The binder covered two surfaces of ACR, a protein from Thermaceae. Its helices wrapped around the target's greasy N-terminal helix, while its C-terminal tail lay along a patch of loops and strands lined with aromatic and polar side chains. All structures and binding outcomes here were predicted in silico, and none was measured.

Target sequence: MRPLALFLLGLFALAQGVSFPKSTLYVEGGGKRYPLRVEVADTPERQAQGLMFRKALGEDEGMVFLFPAPTAGGFWMKNTLIPLSIAFFDRQGVILRILDMEPCKADPCPVYYPGVVYQGALEVNRGWFARRGLTPGARVGGEALKLWPR

Starting binder sequence: SERKRKERIFADLANEIVEAKSKKEAEKLLEELEEITLELLKDASESLKKKARKTYKKIGALSLDEMKEIIDEVATEVEDMMSGKGARFKR

In silico complex, binder last:
Amino acid sequence: MRPLALFLLGLFALAQGVSFPKSTLYVEGGGKRYPLRVEVADTPERQAQGLMFRKALGEDEGMVFLFPAPTAGGFWMKNTLIPLSIAFFDRQGVILRILDMEPCKADPCPVYYPGVVYQGALEVNRGWFARRGLTPGARVGGEALKLWPR
Amino acid sequence: SERKRKERIFADLANEIVEAKSKKEAEKLLEELEEITLELLKDASESLKKKARKTYKKIGALSLDEMKEIIDEVATEVEDMMSGKGARFKR
Repeated sequence: MRPLALFLLGLFALAQGVSFPKSTLYVEGGGKRYPLRVEVADTPERQAQGLMFRKALGEDEGMVFLFPAPTAGGFWMKNTLIPLSIAFFDRQGVILRILDMEPCKADPCPVYYPGVVYQGALEVNRGWFARRGLTPGARVGGEALKLWPR
Repeated sequence: SERKRKERIFADLANEIVEAKSKKEAEKLLEELEEITLELLKDASESLKKKARKTYKKIGALSLDEMKEIIDEVATEVEDMMSGKGARFKR
């Protein structure tokens, strides 16, 4: 996609008026808690936009997706410009699967499916979990989970 | 809603530019597209609005064919975003 087209698309996405609540989470594993500042995608509109067009995330920043019911859906990387890791977790916050996802600026762009049923997902910079030795079985917790939709 | 109406106007203008028969026609439509963009961005920072204006100036300086190529990419993706086909999460 041409840079001018990508910029206009970013403006359009911003203009759709989707804003994200800000909150905090942690991921707990190996007897340690690792804090994150997160934006919360707790509605269909927020989940549809996600981190599209974002140029960067801070090291301890991310986006948490909270679904009202269990799902097996996937995450599409079209117009997602930064490398991400995503952790899929159940309603109790237990991480079930972690995937690395590649930026994609133009079709075809892959959809990443975890191959399990989950009810939340946490996107962070690629490698964030690995650098902390966090693997499936670790637990997501914190203030942001109070926004989980019914 | 008023925002959704303006999004539709944006998409319609972009599609009209793709079909324009002359640079003069495309430039007029591009000015309208810029205007609706700035209305949609009314709450954005002045810095972002300045970047938007600069971007539209750059596009307006291109040949008709180059302008159409850029705007066609925008129109296609905007229609997908408005229809839900461009969603990050897929059920």

Each design added mutations to the template, the best binder so far, and was compared with it.

The first design changed R to F at position 3, L to I at 40 and F to L at 89. Binder R3 had hydrogen-bonded to the backbone of target A15, L40 had touched A15, and F89 had nestled against target F67, T71, G73 and F75. The complex was predicted to be much less stable. F3 lost the hydrogen bond and L89 lost T71 and G73, suggesting that leucine filled the aromatic site poorly.

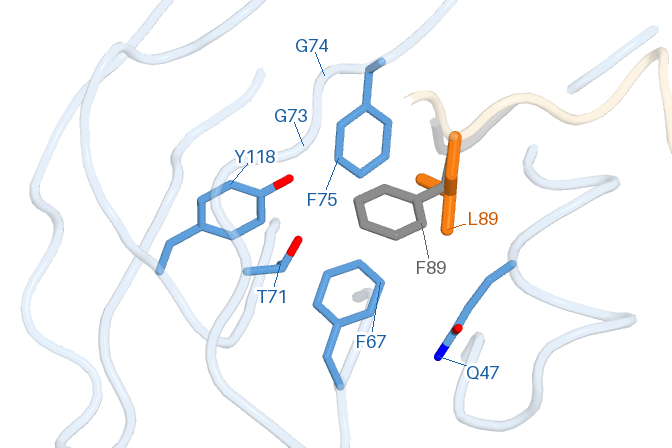
F to L at position 89 near target F67, T71, G73 and F75, with the old side chain gray, the new one orange and target residues blue. In every panel, a dashed line is a polar contact in that particular model; the text counts only contacts that most of the models share.

Next came R to K at position 3, beside target A15 to G17, and V to S at 78, which lay against target F12. The modelled interaction persisted about unaltered, and the starting binder remained the template. K3 touched only Q16 and S78 still met F12, so neither original side chain seemed essential.

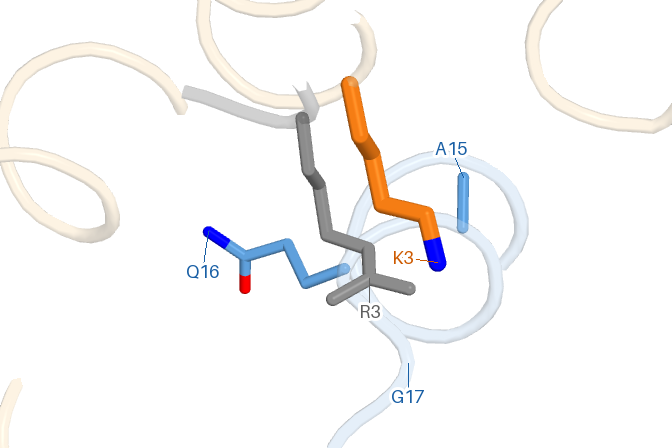
R to K at position 3, with target A15, Q16 and G17.

Another design combined R to L at position 3, L to M at 41 and E to T at 77. Binder L41 had touched target L11, while E77 had formed a salt bridge with target K78 but sat near the acidic D107. This binder was expected to bind about as strongly as the template, which stayed. L3 hardly reached the target, M41 kept L11, and T77 met L9 and F53. Shedding a repulsion may have offset the lost salt bridge.

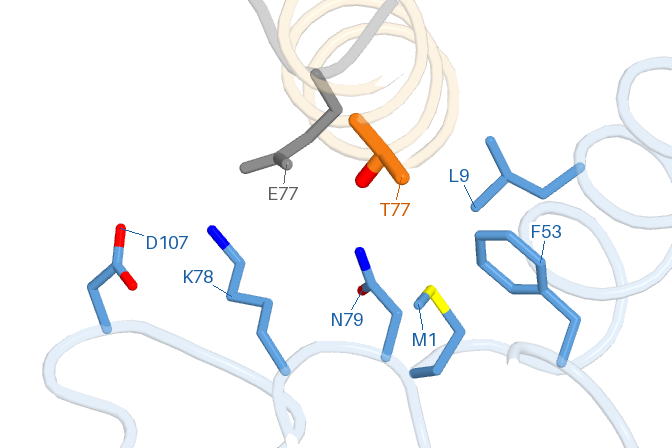
E to T at position 77, with target L9, F53, K78 and D107.

With V to M at position 78, against target F12, and A to R at 87, against target A48, the computed complex was far less stable. Both larger residues kept their partners, but binder M82 lost F12. Crowding was a possible cause, though the contacts explained little.

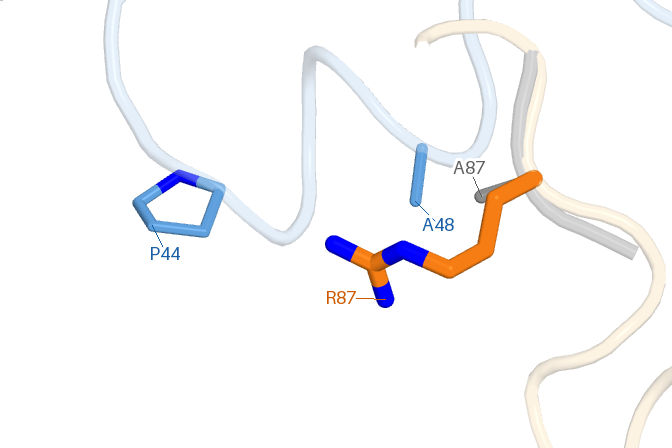
A to R at position 87, with target P44 and A48.

The next pair was I to L at position 70, which touched target R2, L4 and A5, and E to K at 77, the partner of target K78. The predicted interaction weakened. L70 kept the same neighbors, and K77 traded the salt bridge for hydrogen bonds to target N79 and the K105 backbone. A positive charge near K78 may have been unwelcome, but binder E73 also lost its hydrogen bond to target R2.

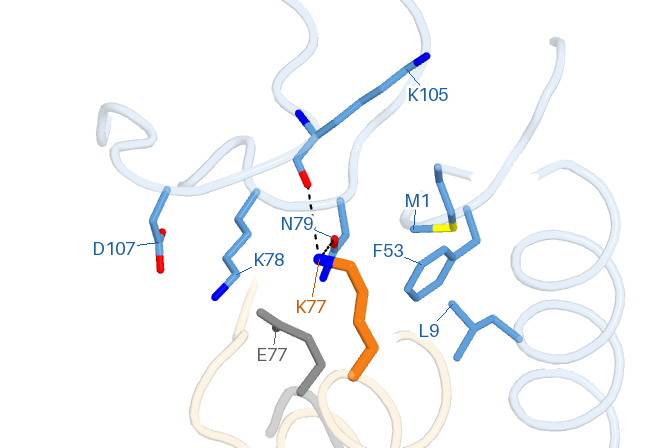
E to K at position 77, with target K78, N79, K105 and D107.

One design brought E to D at position 7, M to D at 81 and R to L at 88. Binder E7 and M81 had both lain on target F12. R88 had formed a salt bridge with target E123 and hydrogen bonds with A48, W76 and T80. Predicted binding fell far below the template's, and no reliable pose emerged. Leucine could not supply arginine's polar side-chain bonds, and aspartate probably suited F12 poorly.

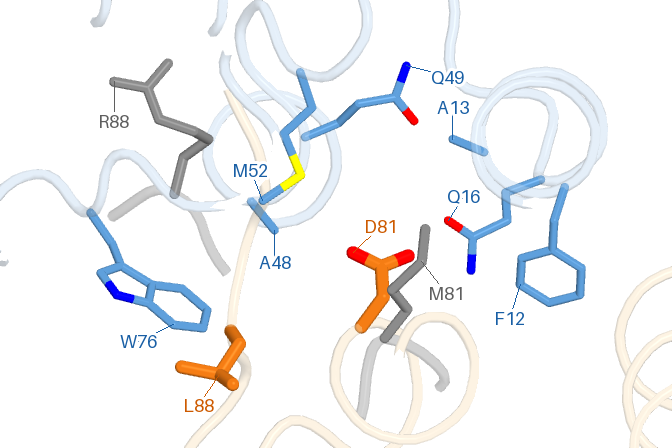
R to L at position 88 and M to D at 81, laid onto the earlier pose, with target F12, A13, A48 and W76.

The binder then acquired E to L at position 7, which touched target F12 and Q16, and A to S at 87, beside target A48. The complex was predicted to be more stable, and this design became the template. L7 kept both neighbors and added A15, while S87 stayed on A48. Replacing a charge with a hydrophobic group beside the greasy helix plausibly helped, although the mutations were not tested separately.

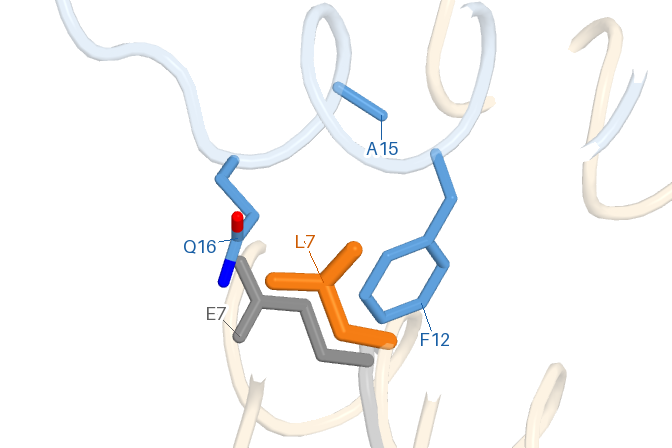
E to L at position 7, with target F12, A15 and Q16.

Once L to Y at position 7 and V to I at 74, which touched target A5 and L8, were introduced, the modelled interaction weakened sharply. Y7 hydrogen-bonded to the backbone of target F12 but gave up A15 and Q16, while I74 kept its partners. Neighboring contacts shifted too, as though the ring fitted poorly between the helices.

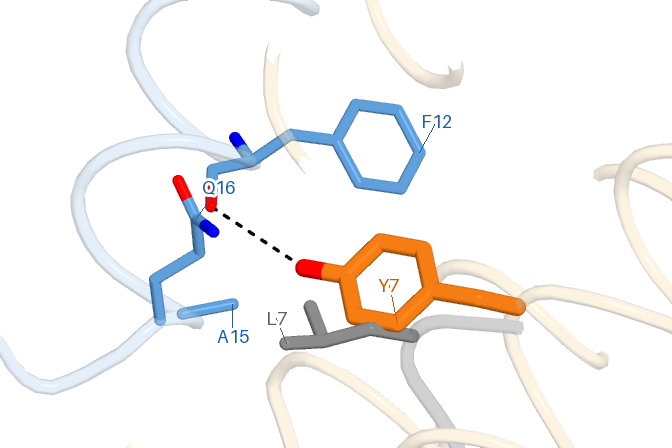
L to Y at position 7, with target F12, A15 and Q16.

Then came R to I at position 3, L to H at 41 and R to N at 88. The old residues had engaged target A15 to G17; L11, L14 and A15; and the site around E123, respectively. This binder was expected to bind much more weakly. I3 only grazed A15, and H41 set a polar ring against hydrophobic residues. N88 kept the backbone pairing but lost T80 and E123, probably for want of length and charge.

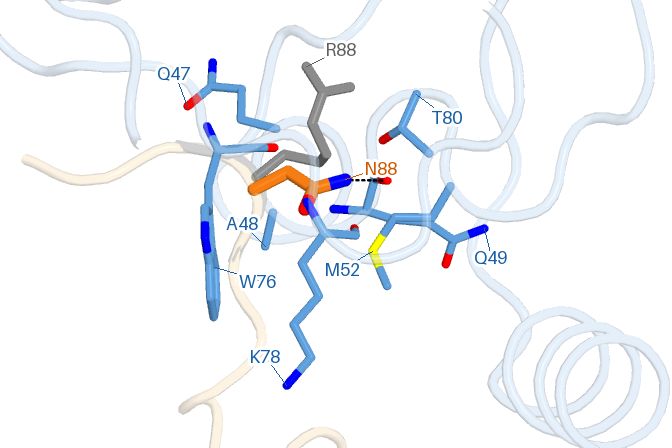
R to N at position 88, with target A48, Q49, W76 and T80.

R to K at position 3 and V to S at 78 returned, now with L to F at 7, all around target F12 to G17. The computed complex was less stable. F7 kept leucine's partners, but binder L40 and L41 slipped off target A15. Since the other two mutations had been tolerated together on the earlier template, the bulkier ring was the likely cause.

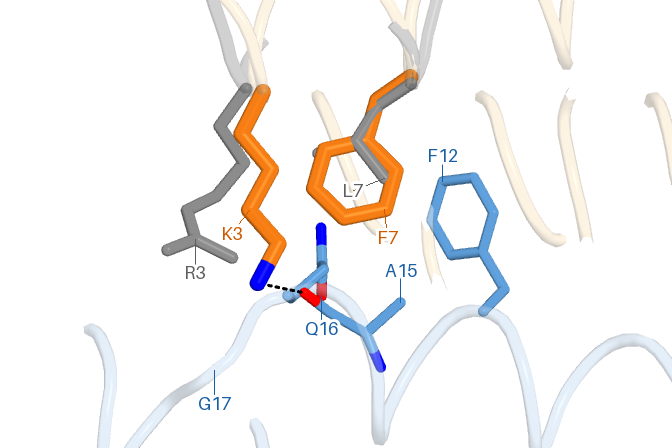
L to F at position 7 and R to K at 3, with target F12, A15, Q16 and G17.

The following design carried L to W at position 62, which had only brushed target L4, and F to D at 89, in the aromatic site. The predicted interaction weakened greatly. W62 reached L4, but binder I59 lost L4 and L8. D89 lost target F67, T71 and G73, and a carboxylate was presumably a poor match for that surface.

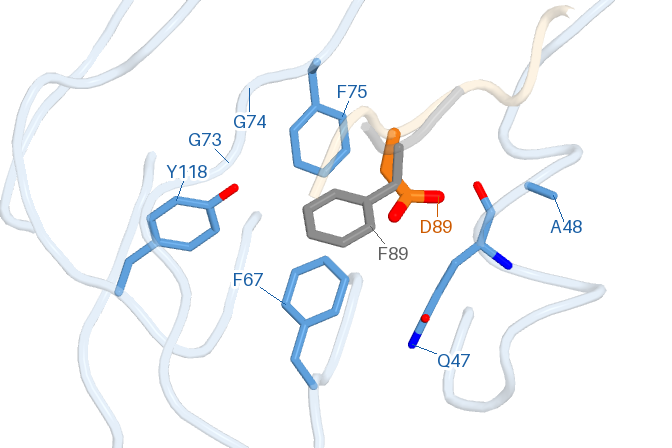
F to D at position 89, with target Q47, F67, G73 and F75.

Another combined F to Y at position 10, which touched target F12, A to K at 52, which skimmed target F7 and L11, and S to F at 87, beside target A48. Expected binding was far weaker than the template's, with no dependable pose to inspect. Large side chains may not have fitted where alanine and serine had been.

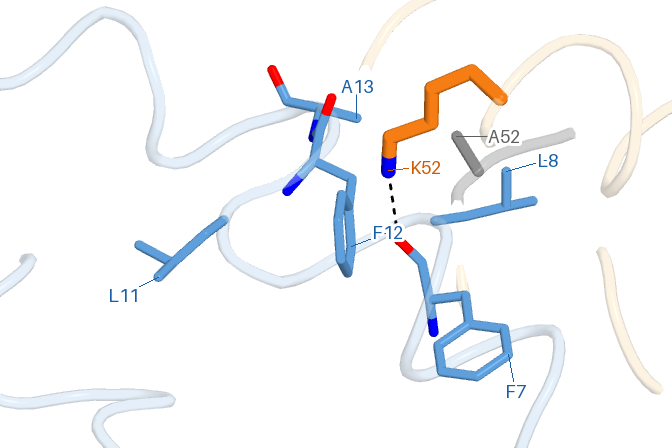
A to K at position 52, with target F7, L8 and L11.

Next were R to Q at position 3, E to D at 73 and R to K at 88. Binder R3 had bonded to target A15, and E73 and R88 had formed salt bridges with target R2 and E123. The complex was predicted to be less stable. Q3 kept its hydrogen bond, but the shorter D73 lost R2. K88 retained E123 without the side-chain bonds to T80 and the W76 backbone, hinting that charge alone could not replace arginine's branched tip.

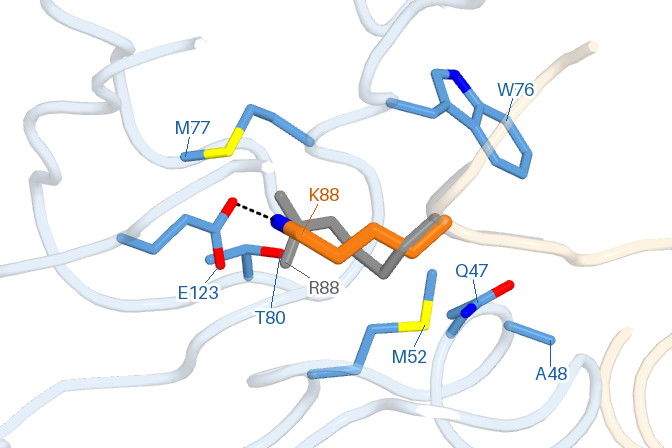
R to K at position 88, with target A48, W76, T80 and E123.

A further design made A to E at position 44, G to A at 86 and K to I at 90. Binder A44 had no consistent partner, and G86 had grazed target A48, M52 and W76. K90 had lain on target W76 and V111, pairing its backbone with G74. The modelled interaction strengthened, and this became the template. E44 reached target L14, A86 remained peripheral, and I90 kept lysine's contacts. Isoleucine, hydrophobic and at home in extended backbones, may have suited that spot, but the credit could not be divided.

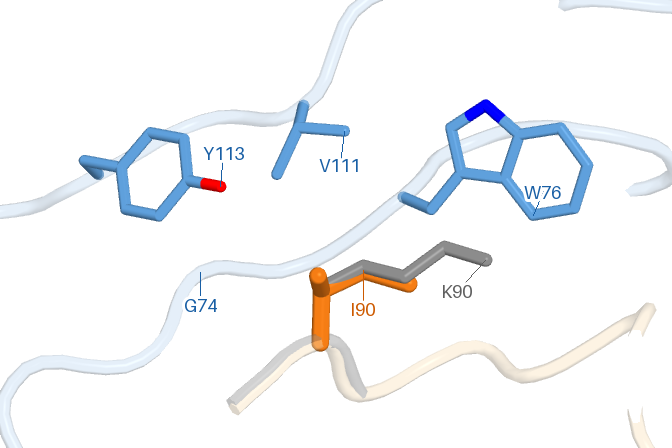
K to I at position 90, with target G74, W76 and V111.

M to Q at position 81, which touched target F12, A13 and F53, was paired with R to L at 88, the partner of target E123. This binder was expected to bind far more weakly. Q81 exchanged its hydrophobic contacts for a hydrogen bond to target Q16. L88 had no lasting contact, suggesting that the tail had shifted without its arginine.

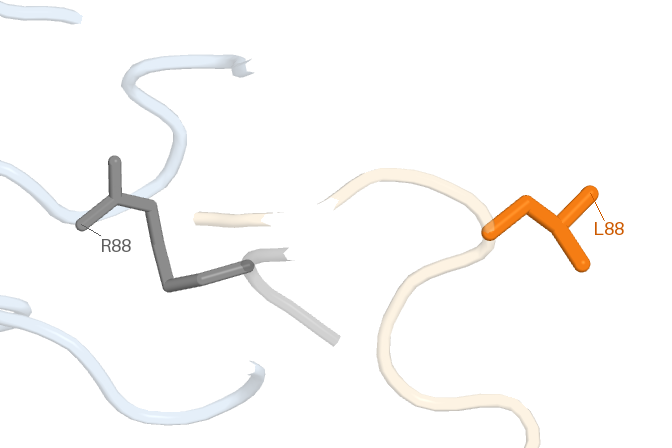
R to L at position 88, with the old binder laid onto the new pose and no target residue close enough to draw.

With F to L at position 10, against target F12, and F to M at 89, against target F67 and F75, the computed complex was much less stable. L10 still touched F12, but M89 lost target T71 and G73, as leucine and aspartate had. The site appeared to prefer a broad, flat ring.

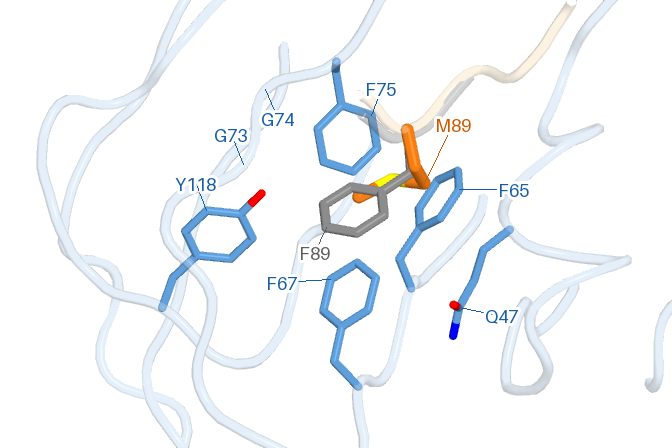
F to M at position 89, with target Q47, F67, G73 and F75.

Once R to K at position 3, beside target A15, and M to E at 82, on target F12, were introduced, the predicted interaction weakened markedly. K3 kept the hydrogen bond, but E82 left F12, as did binder M81. Lysine had been tolerated earlier, so the new charge beside F12 was the likelier cause.

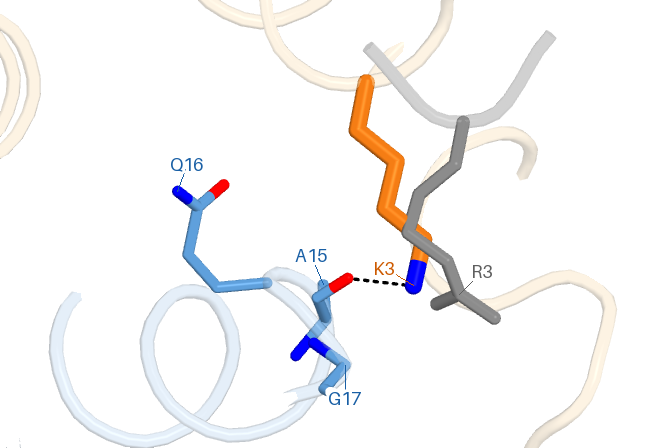
R to K at position 3, with target A15, Q16 and G17.

R to L at position 88 and F to I at 89 replaced the partners of target E123 and the aromatic site together. Predicted binding was far weaker than the template's. Both new residues merely brushed target G74, suggesting that hydrophobicity alone could not seat the tail.

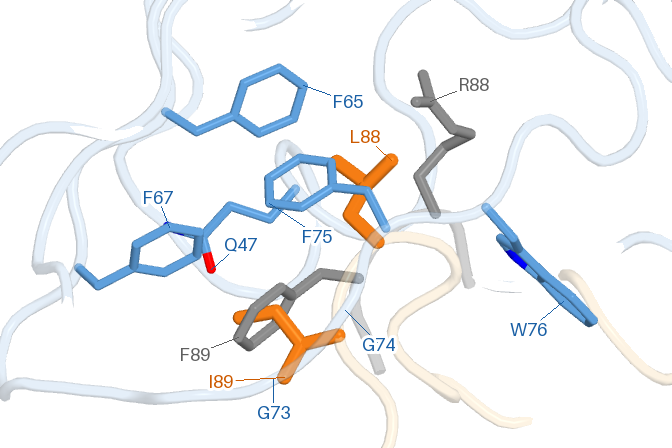
R to L at position 88 and F to I at 89, with target F67, G74, F75 and W76.

The best design therefore carried E to L at position 7, A to E at 44, G to A at 86, A to S at 87 and K to I at 90. It was predicted to bind far better than the starting binder, with a confidently modelled interface.

Final binder sequence: SERKRKLRIFADLANEIVEAKSKKEAEKLLEELEEITLELLKDESESLKKKARKTYKKIGALSLDEMKEIIDEVATEVEDMMSGKASRFIR

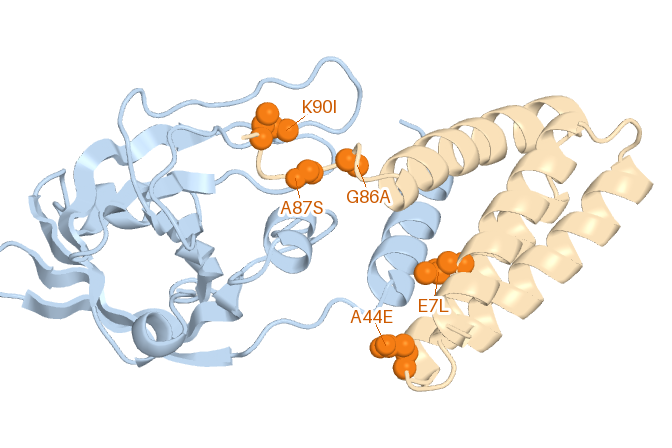
The final complex, with the target pale blue, the binder pale orange and side chains that differ from the start as orange spheres.

Although mutations always came in groups, the predictions favored a hydrophobic cradle for the target's N-terminal helix. Around target F12, that meant leucine rather than an aromatic ring at binder position 7, phenylalanine at 10, and methionine rather than polar residues at 81 and 82. Binder I59, I70 and V74 covered the helix near target L4, A5 and L8, and E73 paired with target R2. Positions 3, 77 and 78 tolerated some substitutions, though designs with lysine at 77 or methionine at 78 fared worse.

In the tail, the predictions favored a small residue at 87, arginine at 88 for target T80 and E123, phenylalanine at 89 for target F67 and F75, and isoleucine at 90 against target W76 and V111. The changes to avoid were bulk at 87, acidic residues against target F12, and replacing binder R88 or F89, since every design that altered either was predicted to bind more weakly.